Designing a nanobody against XisI

The target was XisI, a bacterial protein, and the sequence used may represent only one domain of it.

Target sequence: MEKIDKYSQIIQAILTKYGNYKPKREENKNSLIFDTFNHHYQLIRVGWNNLNRVYHSVMRFDIKNCKIWIQQNMTDVDLAQEILEMGVSKEDIMLGLQPPYKRPYTGYGVA

Starting nanobody: QVQLQESGGGLVQAGGSLRLSCAASGRIDNALLMGWFRQAPGTEREFVAAIIVMFDSPYYADSVKGRFTISIDKAKNTVYLQMNSLKPEDTAVYYCAAYVFGRTGRLERYWGQGTQVTVSS

Co-folded model of the target and the binder:
């Protein structure tokens, strides 16, 4: 199995499992958006909290240059650690929420 | 909750083969990943092989590619690791792992108790 295909399947499996978790409010739903051609993967939440529109990315991954980019995480889950424990090397895990100058101090990949 | 039990470890000469089994006593049909890790004395537990259950797709650490084969029998709730061309460096306790989506909405990792594999030169 090619490296990019492995990473794509890991990401899709993670997001699918987290997407099955029901939001507290029944008006809100999780939706999966997988662009397997350009390698953009996200879990979004759509709905309403009373009169406030809910529409945002809960988790987003990209695959760029054969690396997994964690671009959004609005949860308390350590997504980088979960991916690491699935056998992905630290150098291939990019913390997209960290500015570039901080990434060398994280122990994860540097672009 | 998932309980995992490994078997099939033992002593084998370099170049030999062993087949490990991991029987699960809980649901694995909603598992994200089933796999094998190993730990030698004085080292951290390291990844060996896994199956992405949703896609039935195996993948391997570079150190074991071409020598080890992981498979799953969902009807028996069992994961196998066929280990061929064993080297002394493969000596370790081998742990089965399962990543399962729990009732709390979180991925939970379960470990077996481990099975010793010893490869003599």
């Amino acid at each position: 199995m090619e490296k990019i295909d492995k990473y794509s399947q890991i990401i899709q499996a993670i997001l699918t499992k987290y997407g099955n978790y029901k939001p507290k409010r029944e008006e809100n739903k999780n939706s999966l958006i997988f662009d397997t051609f350009n390698h953009h993967y996200q879990l979004i939440r759509v709905g309403w909290n009373n009169l406030n529109r809910v529409y945002h990315s809960v988790m987003r991954f990209d695959i760029k240059n054969c690396k997994i980019w964690i671009q959004q995480n609005m949860t308390d889950v350590d997504l980088a650690q979960e991916i690491l424990e699935m056998g992905v090397s630290k150098e291939d895990i990019m913390l997209g929420l960290q500015p570039p100058y901080k990434r060398p101090y994280t122990g994860y990949g540097v672009a | 909750q998932v309980q995992l039990q490994e078997s099939g470890g033992g002593l084998v000469q370099a170049g030999g083969s062993l087949r490990l089994s991991c029987a699960a006593s809980g649901r694995i049909d909603n598992a994200l990943l089933m796999g094998w890790f190993r730990q030698a004395p004085g080292t951290e537990r390291e990844f060996v092989a896994a199956i992405i259950v949703m896609f039935d797709s195996p993948y391997y650490a570079d150190s074991v590619k071409g020598r080890f084969t992981i498979s799953i029998d969902k009807a028996k709730n069992t994961v196998y690791l066929q280990m061929n061309s064993l080297k002394p460096e493969d000596t370790a306790v081998y742990y089965c792992a399962a990543y399962v989506f729990g009732r709390t909405g979180r991925l939970e990792r379960y470990w077996g108790q481990g099975t010793q594999v010893t490869v003599s030169s």

Residues are numbered sequentially along each chain, not by an antibody scheme. The site was largely helical. It included target Q9, I10, A13, I14, K17 and Y18 near the N-terminus and E82, E85 and M86 further along, with loop residues such as Y21 and D76 nearby.

All structures and binding outcomes here were computed, not measured. Each trial mutated the best nanobody so far, called the parent, and was compared with it.

Trial 1. N30D changed a CDR1 asparagine that made a backbone hydrogen bond with target K17. With aspartate swapped in, the nanobody ended up a stronger predicted binder. The hydrogen bond remained and no new contact appeared, so the benefit may have come from placing a negative charge near the lysine. N30D was carried forward.

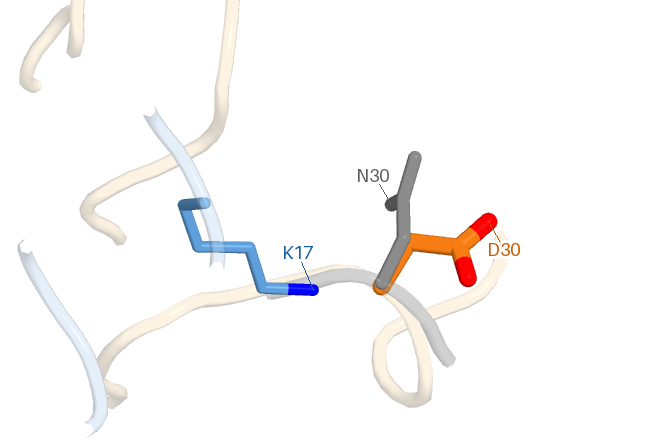
N30D beside target K17, with the old side chain in gray, the new one in orange and target residues in blue. The close-ups each come from a single predicted structure, whose polar contacts are dashed; the discussion ignores those that don't recur across predictions.

Trial 2. F55H replaced a CDR2 phenylalanine that lay against target Q9 and Q12. The mutation severely impaired predicted binding, and the complex could no longer be modelled reliably. Histidine is also a flat ring, but smaller and more polar, which suggests that the broad nonpolar face of phenylalanine mattered here. The parent stayed.

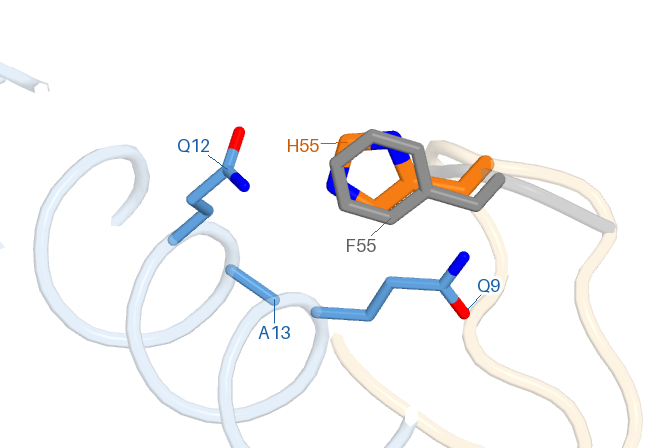
F55H with target Q9, Q12 and A13.

Trial 3. F101M altered a CDR3 ring that touched target K17, Y18 and Y21. The predicted outcome, relative to the parent, was a large gain. Methionine kept K17 and Y18 but left Y21, which now formed a backbone hydrogen bond with binder R103; binder S57 lost contact with target M1. A flexible nonpolar chain probably fitted this spot better than a rigid ring. This design became the parent.

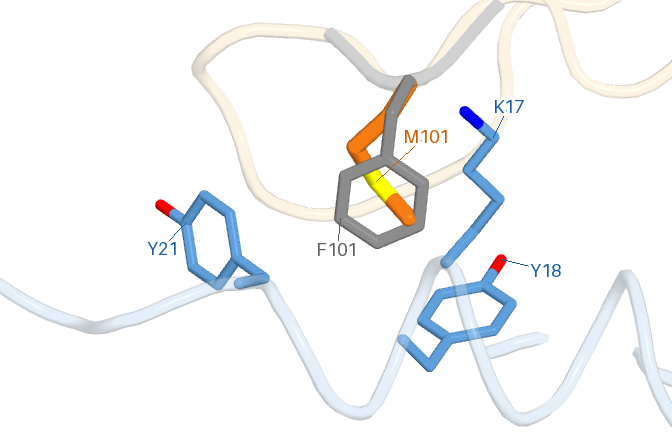
F101M with target K17, Y18 and Y21.

Trial 4. M34V, V53M and Y99F came together. Binder M34 and V53 had no steady target contact, while Y99 in CDR3 rested on target E85 and M86 and hydrogen-bonded to the E85 backbone. Grafting the set onto the parent improved its predicted grip. F99 kept the packing without the hydroxyl, and binder Y59 gained packing on M86. Binder R103 lost its bond to Y21, and L107 its contacts with Y18. Positions 34 and 53 still made no steady contact. No single mutation could be credited, and all three were carried forward.

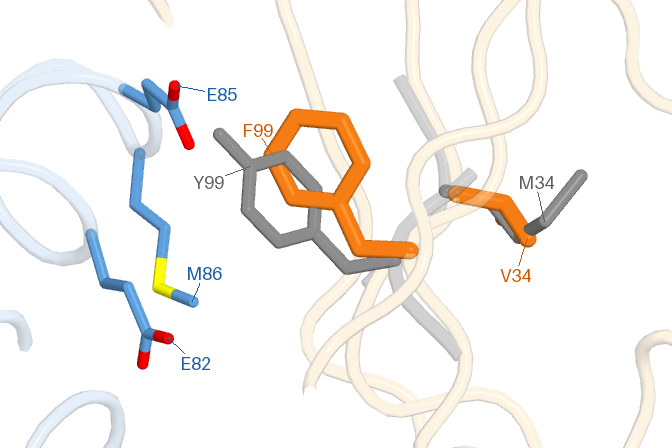
Y99F and M34V, with target E82, E85 and M86.

Trial 5. L32F, R103K and G105D were combined. L32 in CDR1 sat against target A13, I14, K17 and M86, whereas R103 only grazed Y21, and G105 grazed Y18 and Y21. With these swapped in, the nanobody was predicted to bind far more weakly. F32 met the same partners, K103 still skimmed Y21 and D105 packed against it. However, binder D30 lost its bond to K17 and F99 left M86. Crowding by the larger ring was one possible cause, though it was not isolated. The set was discarded.

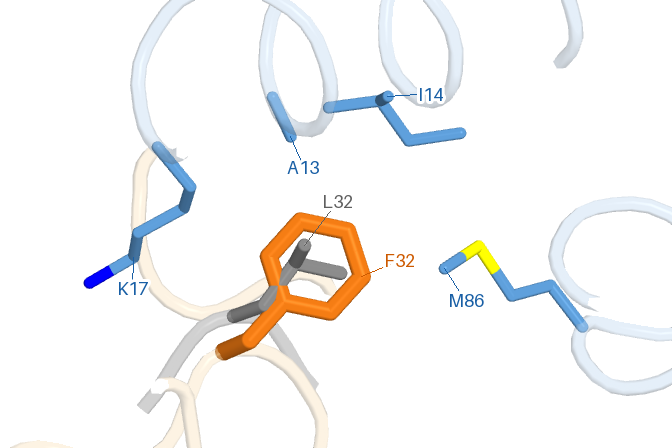
L32F with target A13, I14, K17 and M86.

Trial 6. A31D changed a CDR1 alanine that just brushed target K17. It impaired predicted binding and was dropped. D31 came no closer to real contact, and the only addition was binder R109 packing on target E85, so the contacts did not explain the loss. An acid near K17 was evidently not helpful at every position.

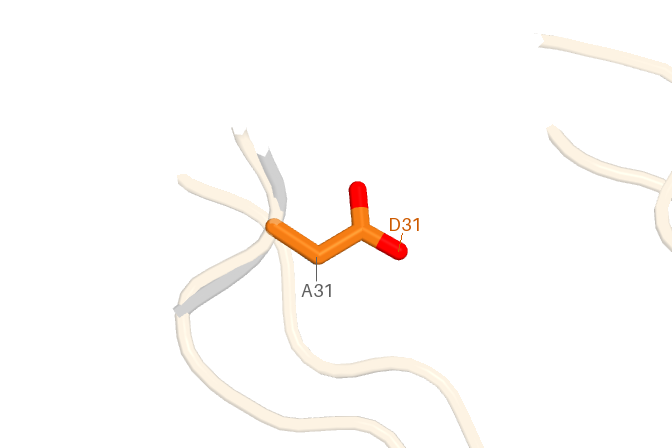
A31D, with no target residue close enough to be drawn.

Trial 7. L33M, F55G and Y59F altered CDR1 and CDR2. L33 touched target M86, and F55 touched Q9 and Q12. Y59 lay against K6, I10 and M86 and hydrogen-bonded to the M86 backbone. The predicted result was a large loss, with no trustworthy model of the complex. Removal of the F55 ring was a likely contributor, given trial 2, but the other mutations could not be cleared. The parent stayed.

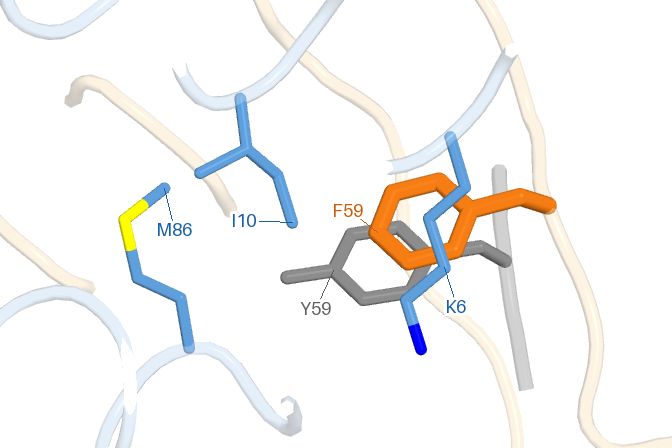
Y59F with target K6, I10 and M86.

Trial 8. R103G removed a CDR3 side chain at a position in only faint contact with target Y21. It left the parent's predicted grip about unchanged. Glycine still grazed Y21, and binder S57 and Y59 picked up contact with target M1. The arginine seemed to contribute little, but the mutation offered no gain and was not kept.

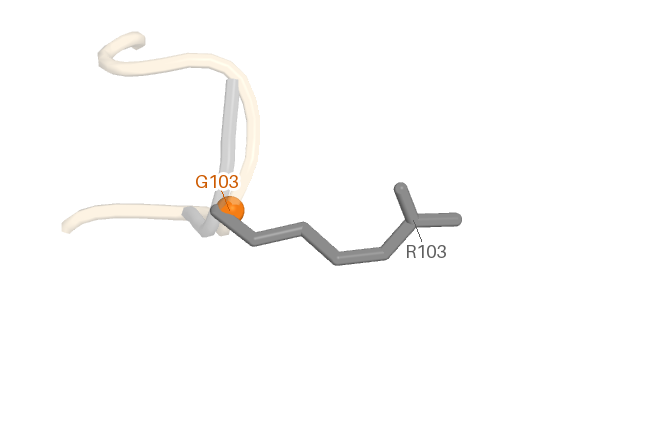
R103G, which had no target residue near enough to draw.

Trial 9. Y59L replaced the tyrosine that packed against target K6, I10 and M86 and bonded to the M86 backbone. With leucine swapped in, the nanobody was predicted to bind much like the parent. L59 kept K6 and I10 but gave up M86, as did binder F99, while R109 gained packing on E85. The tyrosine's hydrogen bond therefore appeared dispensable, at least with nonpolar contact to K6 and I10 preserved. The parent kept Y59.

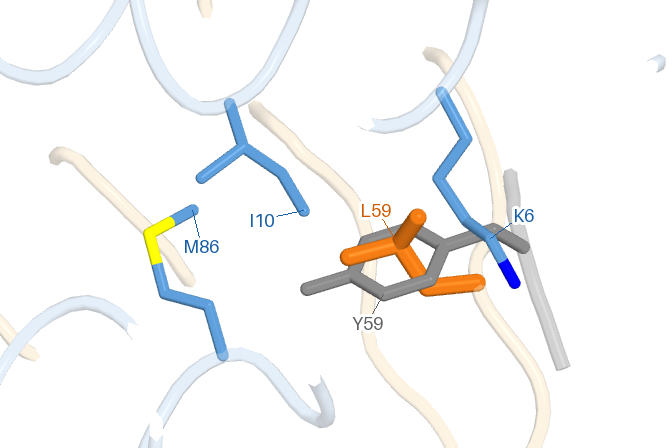
Y59L with target K6, I10 and M86.

Trial 10. F55K, T104S and G105L came as a set. F55 rested on target Q9 and Q12; T104 skimmed Y21, and G105 skimmed Y18 and Y21. The set severely impaired predicted binding. K55 touched and hydrogen-bonded to Q12 but lost Q9. S104 had no steady contact, L105 packed against both tyrosines, and binder F99 left M86. The new contacts may have been poor compensation for the missing ring, though the blame could not be divided. None was kept.

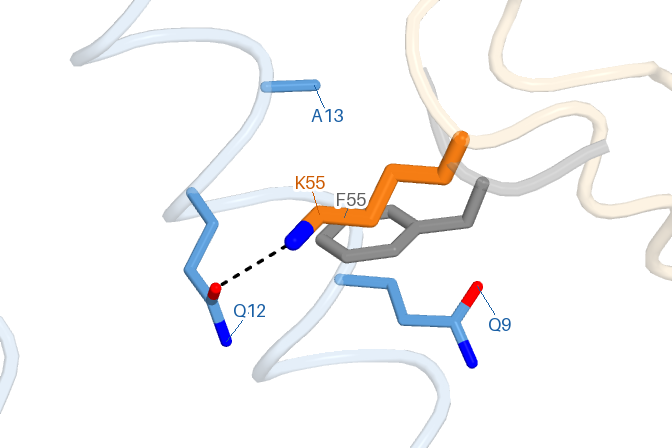
F55K with target Q9, Q12 and A13.

Trial 11. I52N changed a CDR2 isoleucine that sat against target Q9 and I10. Compared with the parent, the predicted outcome was a large loss. Asparagine hydrogen-bonded to the Q9 backbone but no longer packed against either residue, and binder F99 lost M86. Burying an amide costs its interactions with water, and the new bond probably repaid neither that cost nor the lost nonpolar contact. I52 stayed.

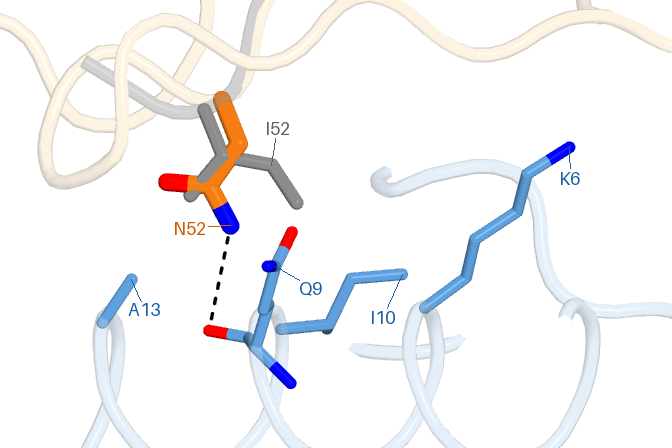
I52N with target K6, Q9, I10 and A13.

Trial 12. L32A shortened the leucine that reached target A13, I14, K17 and M86. It loosened the parent's predicted grip. Alanine retained only K17, and binder F47 also lost M86. New contacts from binder R103 to Y21 and from L107 to K17 and Y18 did not make up the difference. The small side chain probably left a hydrophobic patch unfilled, and L32 was retained.

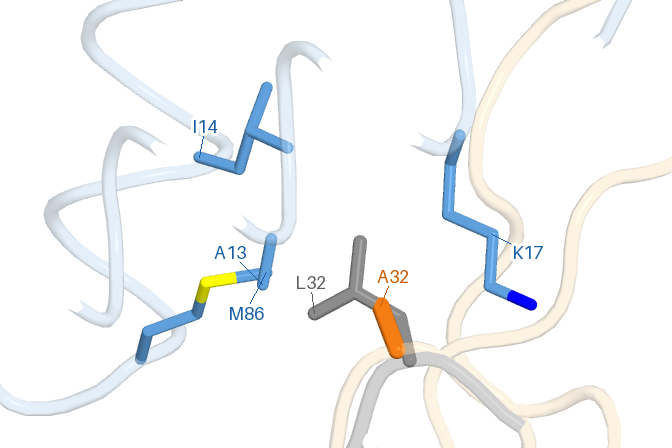
L32A with target A13, I14, K17 and M86.

Trial 13. L107F enlarged a CDR3 leucine that leaned on target E82. With phenylalanine swapped in, the nanobody ended up a weaker predicted binder. Yet F107 kept E82 and added K17 and Y18, and binder R103 gained a backbone hydrogen bond with Y21. The contacts did not account for the loss, though a rigid ring may have strained the loop's fit. The mutation was dropped.

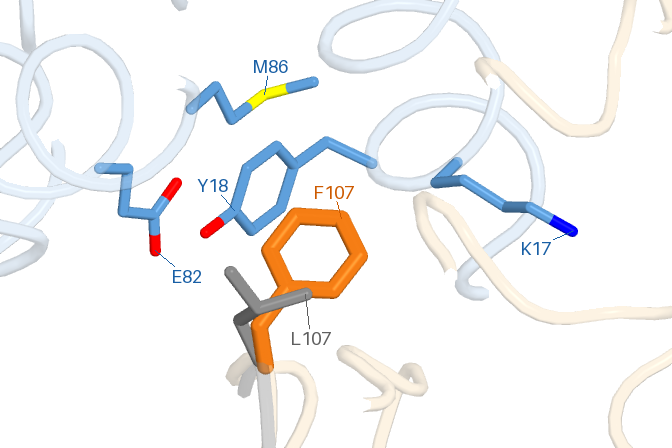
L107F with target K17, Y18, E82 and M86.

Trial 14. L107Y put tyrosine in place of the same leucine beside target E82. It severely impaired predicted binding. Y107 touched only E82, as leucine had, and binder R109 gained packing on E85, so again the contacts explained little. Both aromatic replacements had fared worse, suggesting that the position suited a smaller aliphatic side chain. L107 stayed.

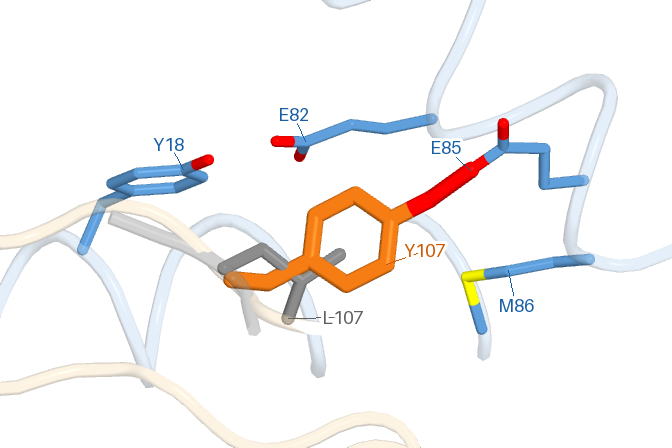
L107Y with target Y18, E82, E85 and M86.

Trial 15. L32G, Y59R and L107I were combined. L32 had contacted target A13, I14, K17 and M86, Y59 had contacted K6, I10 and M86, and L107 had contacted E82. The predicted outcome was a large loss, and no dependable binding arrangement emerged. Glycine removed even more of side chain 32 than alanine had, and arginine could have brought like charges together near K6. Neither explanation was tested separately, and the set was discarded.

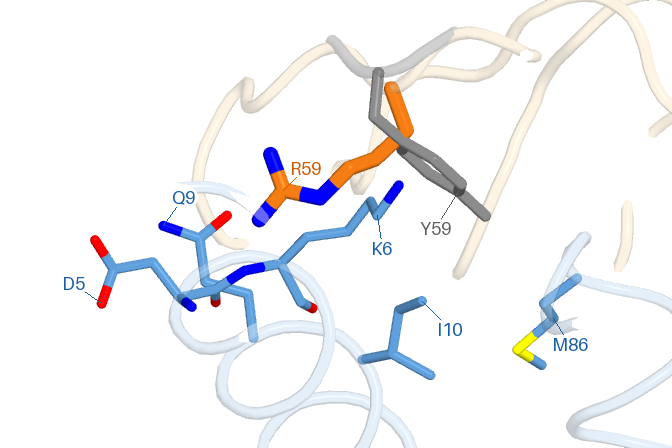
Y59R laid onto the earlier design's pose, with target D5, K6, Q9, I10 and M86.

Trial 16. T104D changed a CDR3 threonine at the fringe of target Y21. Grafted onto the parent, it left the predicted grip essentially unchanged. D104 was just as marginal a contact, so its charge probably remained in solvent, where it mattered little. The mutation was not adopted.

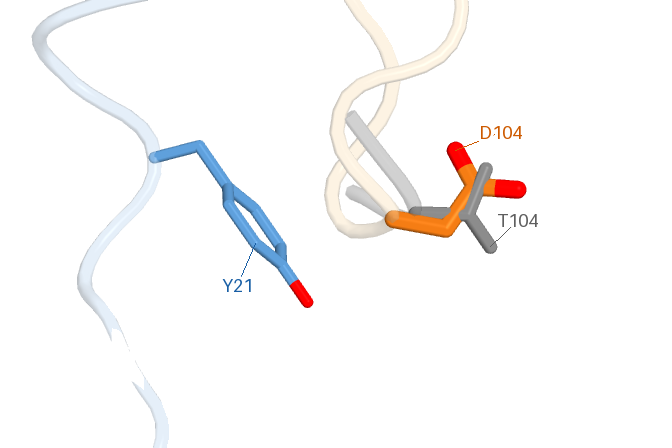
T104D beside target Y21.

Trial 17. S57T added a methyl group to a CDR2 serine that hydrogen-bonded to target Q9. The resulting nanobody was predicted to bind about as well as the parent. Threonine preserved the bond and added packing against M1 and Q9. Either small hydroxyl side chain seemed adequate, and the parent kept serine.

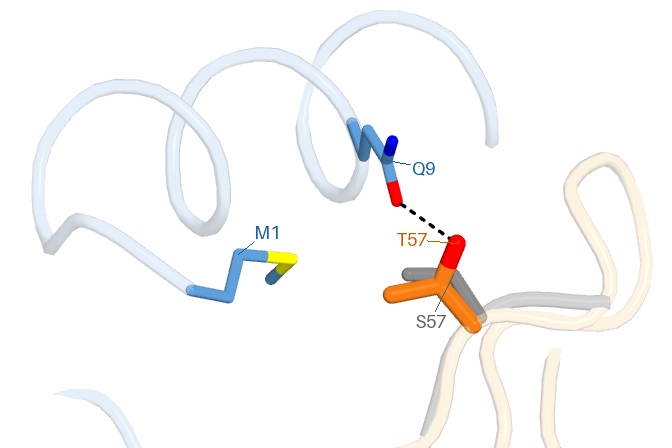
S57T with target M1 and Q9.

Trial 18. L33A, F55L and T104S were made together. L33 touched target M86, F55 touched Q9 and Q12, and T104 brushed Y21. The combination severely impaired predicted binding. A33 still reached M86, but L55 kept only Q9 and S104 had no steady contact. Reduced nonpolar surface at 33 and 55 was a plausible cause, although no mutation was isolated. The parent stayed.

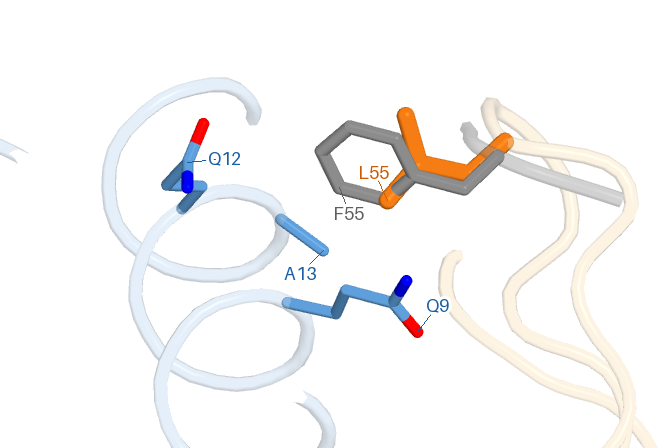
F55L with target Q9, Q12 and A13.

Trial 19. I52L exchanged the isoleucine against target Q9 and I10 for its isomer. The predicted outcome, relative to the parent, was a wash. Leucine kept both partners; binder F37 gained contact with E85 and R109 a salt bridge with E82, while F99 lost M86. Taken with I52N, this suggested that nonpolar bulk mattered more than exact branching. I52L was not carried forward.

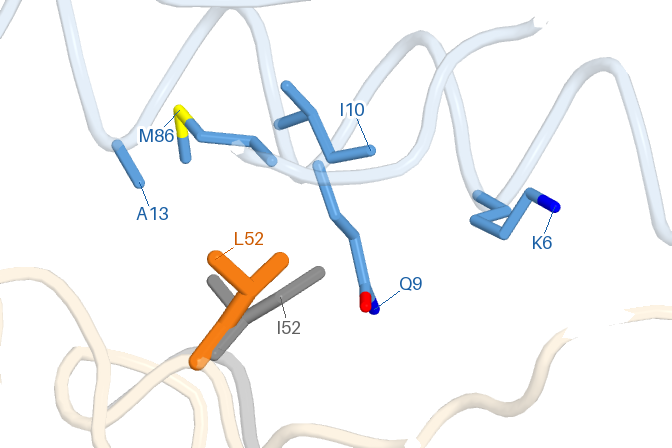
I52L with target K6, Q9, I10, A13 and M86.

The best design overall was the parent made in trial 4, carrying N30D, M34V, V53M, Y99F and F101M. It was predicted to bind far better than the starting nanobody, and its interface was modelled with confidence.

Final nanobody: QVQLQESGGGLVQAGGSLRLSCAASGRIDDALLVGWFRQAPGTEREFVAAIIMMFDSPYYADSVKGRFTISIDKAKNTVYLQMNSLKPEDTAVYYCAAFVMGRTGRLERYWGQGTQVTVSS

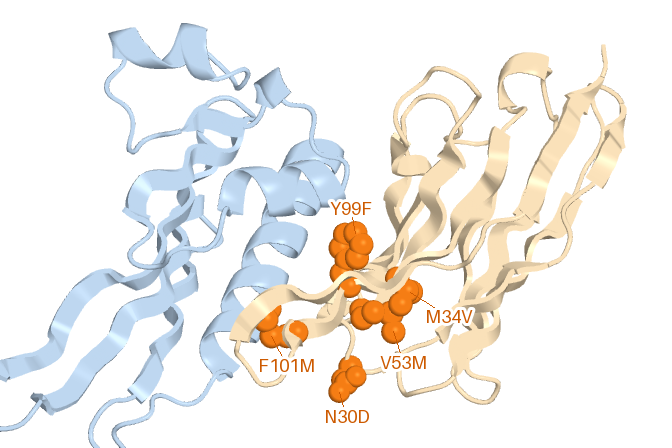
The whole final complex, with the target in pale blue, the binder in pale orange and side chains that differ from the start as orange spheres.

The predictions favored well-fitted nonpolar side chains against this target's helices. The clearest binder preferences were leucine at 32 against target A13, I14, K17 and M86, isoleucine or leucine at 52 against Q9 and I10, and phenylalanine at 55 across Q9 and Q12. In CDR3, they favored methionine over phenylalanine at 101, against K17 and Y18, and leucine at 107, against E82. Aspartate was preferred to asparagine at 30, near K17.

In the final model, binder L33, F47, Y59 and F99 also gathered around target M86, and M54 lay against A13 and T16. Salt bridges joined binder K65, R106 and R109 to target E2, D76 and E85, respectively, though none of these binder residues was mutated. There was some latitude for threonine at 57, leucine at 59, glycine at 103 and aspartate at 104.

The predictions argued against shrinking residue 32, making 52 polar, or placing aspartate at 31 or an aromatic ring at 107. Every design lacking F55 fared far worse, although only histidine was tested alone. Extra contacts were no guarantee of better predicted binding, and new hydrogen bonds did not rescue designs that gave up nonpolar packing at 52 or 55.